# Side-chain changes in a minibinder against a Paenibacillus WXG100 protein

## Sequences and site

Target, a WXG100 family type VII secretion target from Paenibacillus (possibly a single domain): MSTIKITPEQLHHVSTQVEQARQQLEQIRGELTRQIMFVRMMWTGATQERFFYEFERSDPILDKALESMVNTSKELKVIATRFEDADAQR

Starting binder, 87 residues: MSSEEGLSERERRLLAEIDEGFGPFARVYLRRARRIVEGVIDVLEEFAEIAREQARRAGEEPDEEALERVERAARRQREVLERFAAR

A model of the two together, with the target as the first chain:
């Protein structure tokens, strides 16, 4: 019950949560891509193609989110390792 | 038109969304993605807040470089969230 500090376990937990979110977002992107491909195979037309084109331009937004989540997860692991090393020297 | 026989309920829903435009179809997937981004923001901001408060109560300096990187990541995710809202 002394001082409560951020622990390596808490940092690994947060890193895992971010990595899980990344995996879920990647799965959603994959599901959406497959659904769009199915819809395009069933129907074609200028109106639908225009809307699909605009949605595909949204993929860069998802890419930025995924890239940021990868980087954040890695950074949290590095921080956790520093805390683990400090604890081991005690 | 007669090819709609044998389609699953999901397939009929997708075809109806094409008839009404792409927006309703995409909205379901983009809403799910938005919730995931919001969850990441919440986790990162809460972690940084707790870490800074714990350091303050202990009279210690937090790892500012690490925490600022976490907060920056949350801000970048907020920028992504704003683009979802604009669509």
């Amino acid at each position: 019950m002394s001082t409560i500090k951020i622990t390596p376990e808490q940092l690994h937990h947060v890193s895992t949560q971010v990595e899980q979110a990344r995996q879920q977002l990647e799965q959603i992107r994959g599901e959406l891509t497959r659904q769009i491909m199915f819809v395009r195979m069933m129907w074609t037309g200028a109106t639908q193609e225009r809307f699909f084109y605009e949605f595909e331009r949204s993929d860069p937004i998802l890419d930025k989110a995924l890239e940021s989540m990868v980087n954040t997860s890695k950074e949290l692991k590095v921080i956790a390792t520093r805390f683990e090393d400090a604890d081991a020297q005690r | 038109m007669s090819s709609e026989e044998g389609l699953s309920e999901r397939e009929r829903r997708l075809l109806a969304e094409i008839d009404e435009g792409f927006g309703p179809f995409a909205r379901v997937y983009l809403r799910r993605a938005r919730r995931i981004v919001e969850g990441v923001i919440d986790v990162l901001e809460e972690f940084a807040e707790i870490a800074r408060e714990q350091a303050r109560r202990a009279g210690e300096e937090p790892d500012e470089e690490a925490l600022e990187r976490v907060e920056r990541a949350a801000r970048r995710q907020r920028e992504v969230l704003e683009r979802f809202a604009a669509r």

The site ran along the target's helices and included loop residues near its N terminus and around Trp43. All structures and effects on binding were computed, and none was measured. Mutations always refer to the binder, and each mutant was built on and compared with the running best. This was initially the starting design, which could not be placed reliably on the target.

## The binder's helices and first loop

The first mutant combined p.Gly21Ala, in the loop after helix 1, with p.Val40Ile in helix 2; neither original residue had assignable contacts. It ranked worse and was discarded. Its placement remained uncertain, leaving no structural explanation.

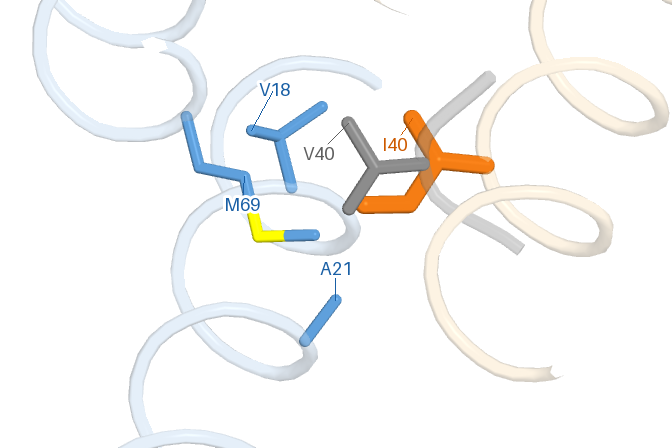
p.Val40Ile with target Val18, Ala21 and Met69; close-ups show old side chains in gray, new ones in orange and target residues in blue. These views use one predicted model apiece and draw its polar contacts as dashes; some don't hold up in repeat predictions, and the text doesn't count them.

Mutations p.Ile18Val and p.Gly21Tyr shortened a helix 1 side chain and added a ring to the loop, again with no known contacts to replace. Computed binding was essentially unchanged, and the starting design was retained. No dependable pose emerged.

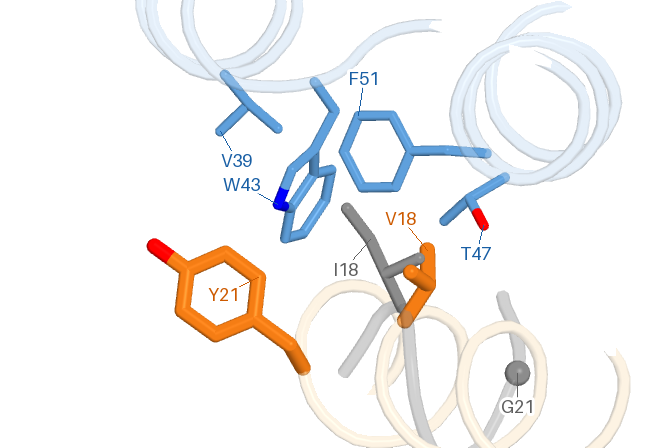
p.Ile18Val and p.Gly21Tyr with target Val39, Trp43, Thr47 and Phe51, designs superposed.

In helix 2, p.Tyr29Met and p.Phe47Asn removed aromatic residues whose partners were undefined. Computed binding went down, and the pair was dropped. The binding mode stayed unresolved, so the cause was unclear.

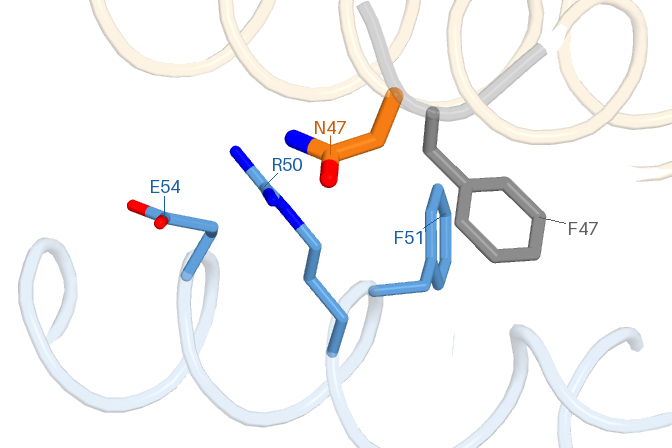
p.Phe47Asn with target Arg50, Phe51 and Glu54, designs superposed.

Next, p.Ile18Met was paired with p.Val70Tyr in helix 3, replacing branched residues that also lacked assignable partners. This mutant was expected to be a stronger binder and became the running best. A defined pose appeared, with Met18 against target Phe51 and Tyr70 against target Ile6, Leu11, Leu76 and Ile79. The longer side chains probably reached separate hydrophobic patches, although their contributions could not be separated.

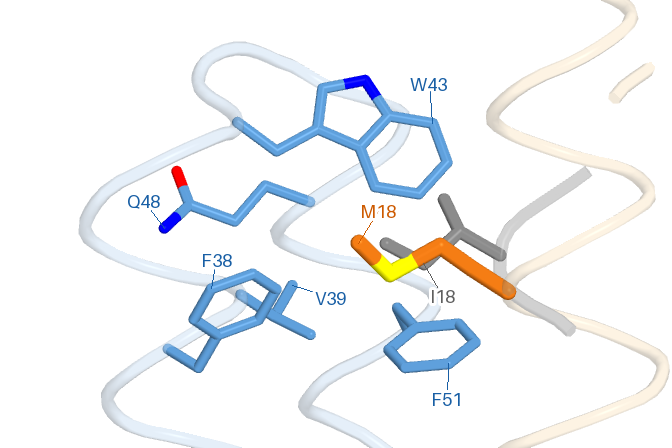
p.Ile18Met with target Phe38, Val39, Trp43 and Phe51.

The single mutation p.Phe22Leu removed a ring in helix 2 that lay against target Phe51. Computed binding went down sharply, and Phe22 was kept. The mutant could no longer be placed with confidence, suggesting that leucine lacked the reach or flat surface needed there.

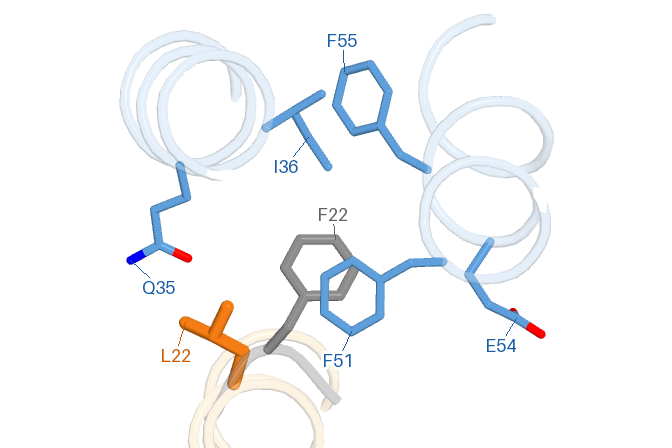
p.Phe22Leu with target Gln35, Phe51 and Glu54, designs superposed.

Binder Tyr29, which rested on target Ile28, Glu31 and Leu32, was changed alone by p.Tyr29Arg. The mutant ranked better and was carried forward. Arg29 retained the contact with target Ile28 and formed a salt bridge to target Glu31. Arginine plausibly suited this mixed surface by offering both a nonpolar stem and a positive tip. Farther away, binder Gln77 gained contacts with target Ala65 and Met69.

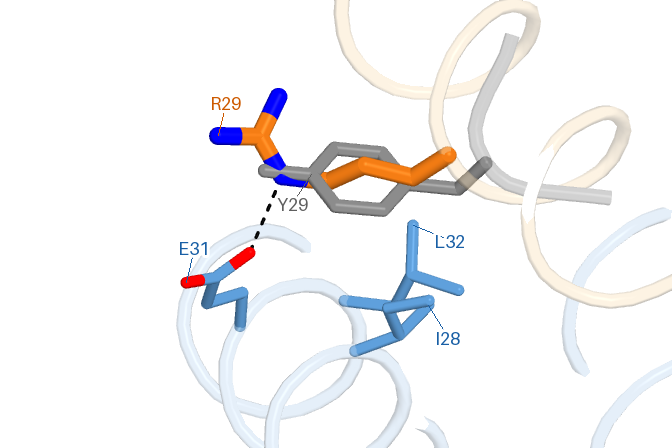
p.Tyr29Arg with target Ile28, Glu31 and Leu32.

Mutation p.Asp19Ser altered a helix 1 residue touching target Thr47, while p.Ala33Leu enlarged a helix 2 residue that grazed target Leu25, Ile28 and Leu62. The pair was expected to be a much weaker binder and was rejected. The pose became unreliable, possibly because leucine crowded a tight space, though losing Asp19 may also have mattered.

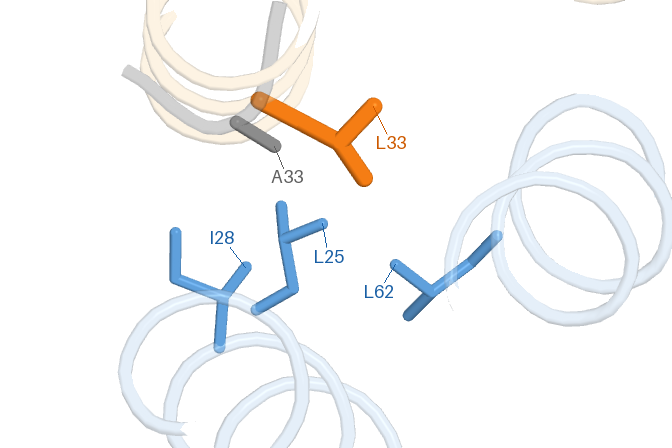
p.Ala33Leu with target Leu25, Ile28 and Leu62.

## Hydrophobic patches and their polar edges

Mutations p.Phe47Asn and p.Tyr70Leu replaced rings that shared target Ile6, Leu11 and Leu76; Phe47 also touched target Val14, and Tyr70 target Ile79. The mutant ranked far worse and was set aside. Asn47 hydrogen-bonded to target Gln10 and still met Val14, while Leu70 retained only target Leu76. The polar bond apparently could not offset the lost hydrophobic packing.

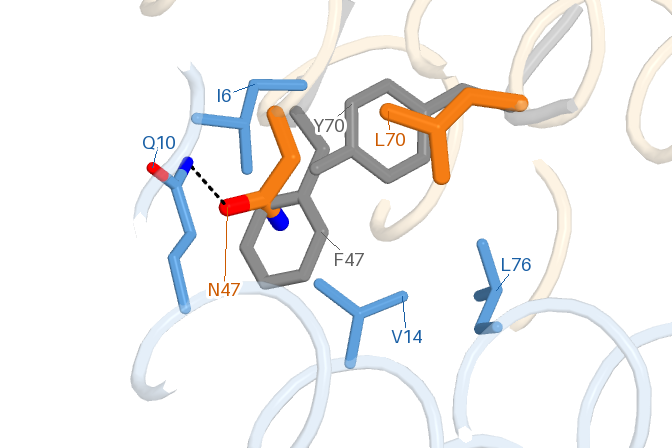
p.Phe47Asn and p.Tyr70Leu with target Ile6, Gln10, Val14 and Leu76, designs superposed.

The reversion p.Met18Ile was combined with p.Arg69Ala in helix 3. Met18 had contacted target Gln35, Val39 and Phe51, and Arg69 target Glu75 and Ile79. Computed binding went down steeply, so neither was adopted. Ile18 held no stable contact, and Ala69 kept only target Glu75. Lost reach at either position could have been responsible.

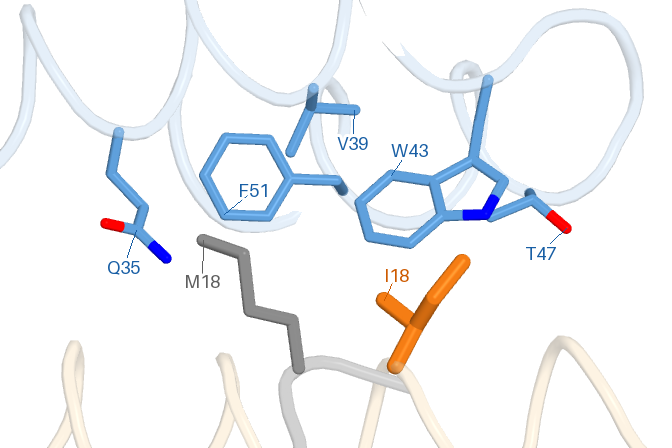
p.Met18Ile with target Gln35, Val39, Trp43 and Phe51.

Another mutant carried p.Met18Phe, p.Ala26Asn and p.Gln77His, one in each helix. Met18 had the partners just described, Ala26 brushed target Leu32 and Gln35, and Gln77 hydrogen-bonded to target Ser68 and the Ala65 backbone while touching Met69. Computed binding went up, giving a new running best. Phe18 added target Trp43 to methionine's partners, Asn26 settled against target Leu32, and His77 kept target Ser68 and Met69 but lost the backbone bond. A ring at position 18 plausibly suited its aromatic surroundings, but no mutation was isolated.

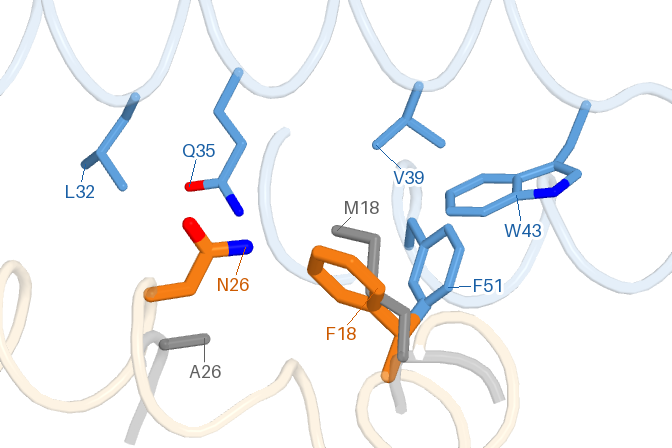
p.Met18Phe and p.Ala26Asn with target Leu32, Gln35, Val39, Trp43 and Phe51, designs superposed.

With p.Ala33Tyr and p.Tyr70Phe, a ring was added near target Leu25, Ile28 and Leu62, and a hydroxyl was removed beside target Ile6, Leu11, Leu76 and Ile79. This mutant ranked much worse and was not kept. No trustworthy pose remained. As with Leu33, crowding was a likely cause, although a role for the Tyr70 hydroxyl could not be excluded.

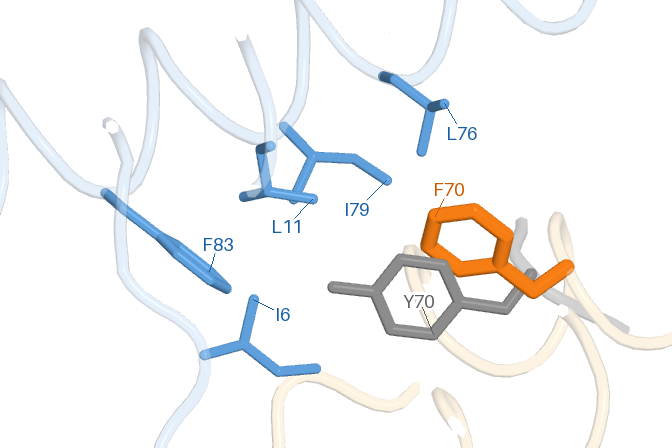
p.Tyr70Phe with target Ile6, Leu11, Leu76 and Ile79, designs superposed.

Mutations p.Asp19Glu, p.Phe22Leu and p.Val43Leu were then combined. In the running best, Asp19 formed a salt bridge with target Arg50, Phe22 lay against target Glu54, and Val43 of helix 2 touched target Val14. A much weaker binder was predicted, and all were discarded. Glu19 traded the salt bridge for contact with target Phe51, Leu22 had no lasting partner, and Leu43 additionally reached target Gln17. Given its earlier effect alone, p.Phe22Leu probably contributed.

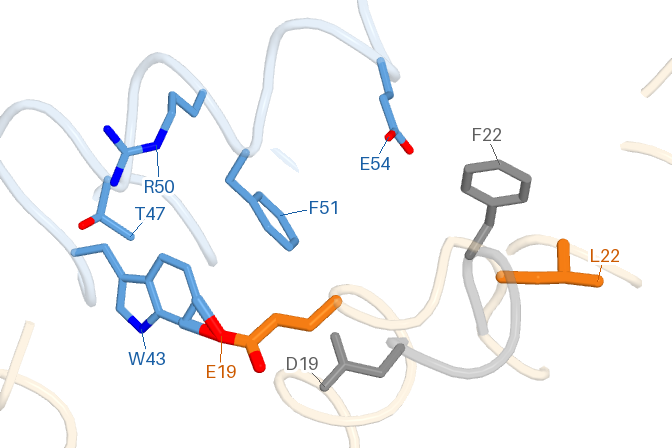
p.Asp19Glu and p.Phe22Leu with target Arg50, Phe51 and Glu54.

Mutations p.Phe25Asn, in helix 2, and p.Arg87Leu, at the C terminus, replaced residues that only skimmed target Gln35 and Arg57, respectively. The mutant ranked better and became the running best. Asn25 made no persistent contact, whereas Leu87 nestled against target Arg57, Ser58 and Ile61. Binder Asn26 and Arg29 also gained hydrogen bonds to target Gln35. Leucine may have added packing and relieved repulsion between arginines, though either mutation could have mattered.

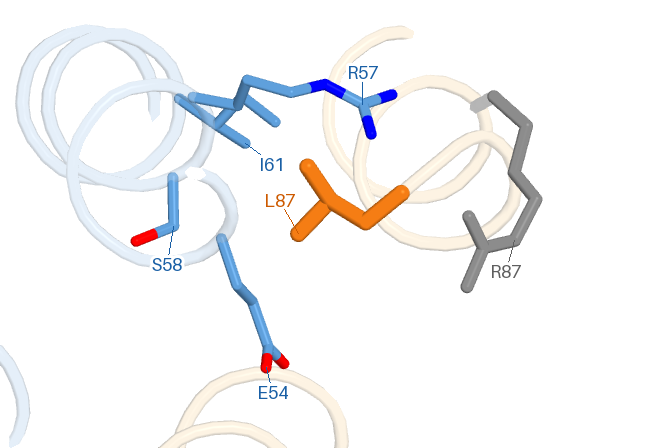
p.Arg87Leu with target Arg57, Ser58 and Ile61, designs superposed.

## The surface around target Ile6 and Ile79

In helix 2, p.Phe22Pro removed a ring now resting on target Phe38 and Val39, and p.Ile50Gly removed a side chain covering target Ile4, Lys5 and Ile6. Computed binding went down markedly, and the mutant was dropped. Pro22 lacked a stable partner, and Gly50 only grazed target Ile4. Both substitutions gave up hydrophobic surface and might also have disturbed the helix.

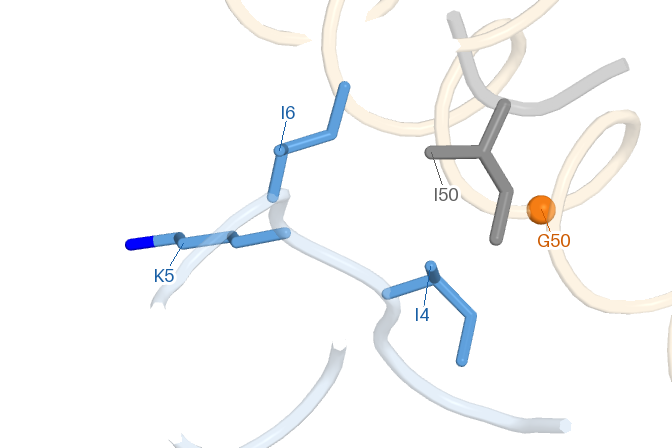
p.Ile50Gly with target Ile4, Lys5 and Ile6.

On its own, p.Ala66Leu enlarged a helix 3 residue facing target Ile79. The mutant was expected to be a weaker binder, so alanine stayed. Leu66 still touched target Ile79, but binder Phe47, Glu65 and Tyr70 lost packing against target Leu76, Arg82 and Ile6, respectively. Despite a new hydrogen bond from binder Gln54 to the target Ile6 backbone, the added bulk seemed to loosen the fit.

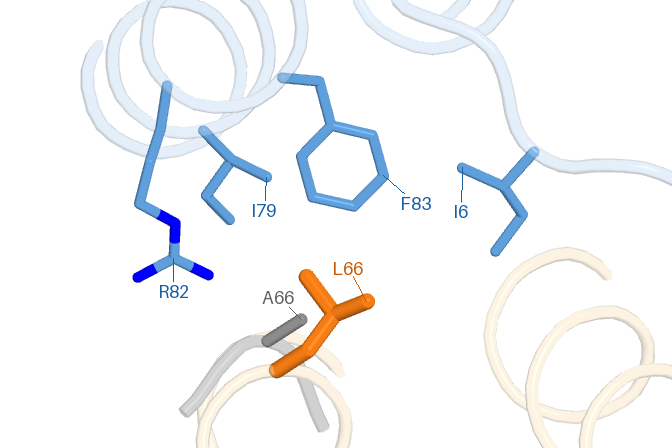
p.Ala66Leu with target Ile6, Ile79, Arg82 and Phe83.

Mutation p.Phe47Thr removed the ring contacting target Ile6, Leu11, Val14 and Leu76, while p.Ala51Met lengthened a helix 2 residue barely reaching target Ile6. The ranking hardly moved, and the running best stood. Thr47 made only glancing contacts, and Met51 lay against target Ile6, which binder Tyr70 no longer touched. Either methionine compensated or Phe47 mattered less than its contacts implied.

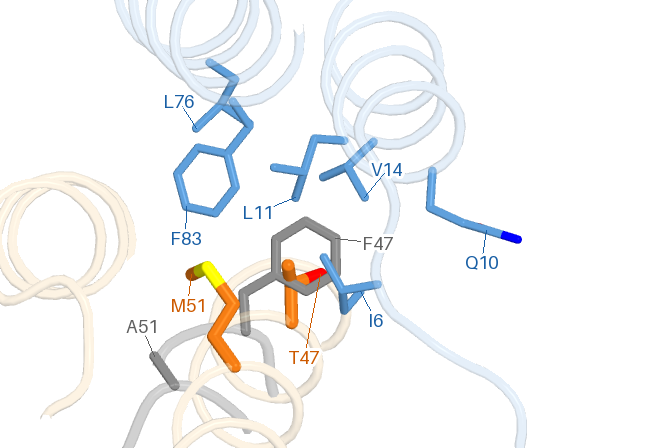
p.Phe47Thr and p.Ala51Met with target Ile6, Leu11, Val14 and Leu76.

Mutations p.Phe22Pro, p.Val43Leu and p.Tyr70Leu together replaced the residues meeting, in turn, target Phe38 and Val39, target Val14, and target Ile6, Leu11, Leu76 and Ile79. The combination ranked far worse and was rejected. Pro22 was disengaged, Leu43 added target Gln17, and Leu70 again held only target Leu76. Losing the rings probably outweighed the extra contact.

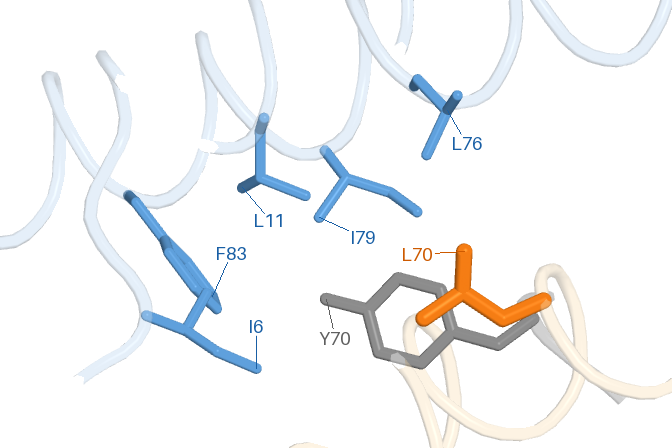
p.Tyr70Leu with target Ile6, Leu11, Leu76 and Ile79.

Mutation p.Phe47Thr was also paired with p.Gly21Thr. Phe47 had covered target Ile6, Leu11, Val14 and Leu76, whereas Gly21 had no regular partner. Computed binding stayed about level, and neither was adopted. Thr21 remained unengaged, and Thr47 kept only target Ile6. This similar result without Met51 suggested that Phe47 was dispensable, although new contacts elsewhere, including a salt bridge from binder Arg32 to target Glu31, may have compensated.

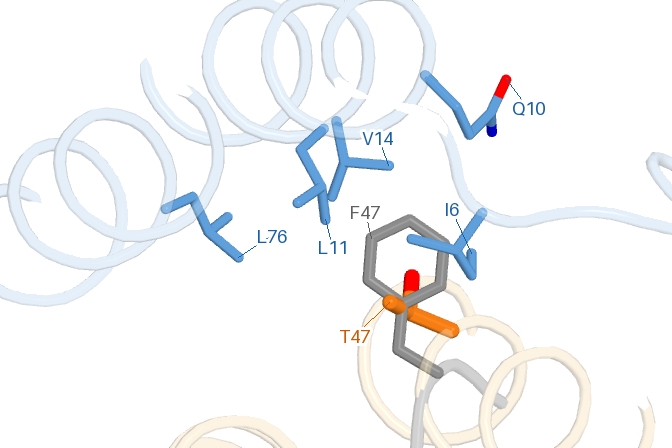
p.Phe47Thr with target Ile6, Leu11, Val14 and Leu76.

## The whole interface

The best design carried p.Ile18Phe, p.Phe25Asn, p.Ala26Asn, p.Tyr29Arg, p.Val70Tyr, p.Gln77His and p.Arg87Leu. It ranked far better than the start and had a confidently predicted interface.

Final sequence: MSSEEGLSERERRLLAEFDEGFGPNNRVRLRRARRIVEGVIDVLEEFAEIAREQARRAGEEPDEEALERYERAARRHREVLERFAAL

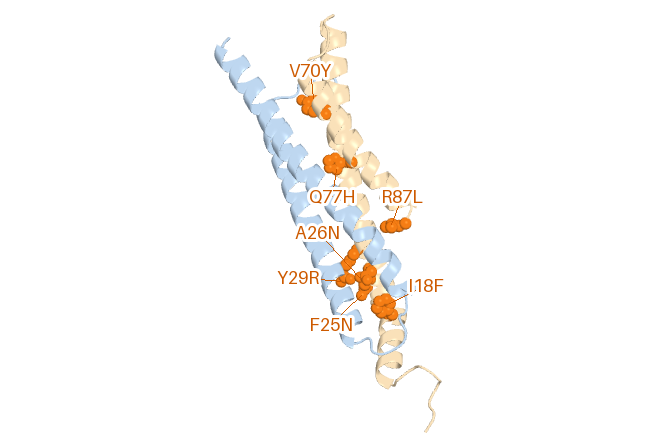
The final complex, with the target in pale blue, the binder in pale orange and side chains differing from the start as orange spheres.

The predictions favored large side chains on separate hydrophobic patches: binder Phe18 and Phe22 around target Phe38, Val39 and Phe51, and binder Tyr70 among target Ile6, Leu11, Leu76 and Ile79. Binder Ile50 and Leu87 extended the packing to the target's N terminus and Ile61, respectively. At the polar edges, they favored binder Arg29 opposite target Glu31, and the best design placed hydrogen-bonding Asn26 and His77 beside target Gln35 and Ser68. Of these positions, only 22 and 29 were tested singly.

The predictions disfavored losing the ring at binder position 22 and enlarging Ala66. Evidence from combined mutations also argued against leucine at position 70, glycine at 50 and bulk at 33. Position 47 tolerated threonine despite its ring's extensive packing, whereas both mutants with asparagine there ranked worse. Overall, the modelled target preferred rings where reach was needed, alanine where the helices approached closely, and complementary charge at the rim.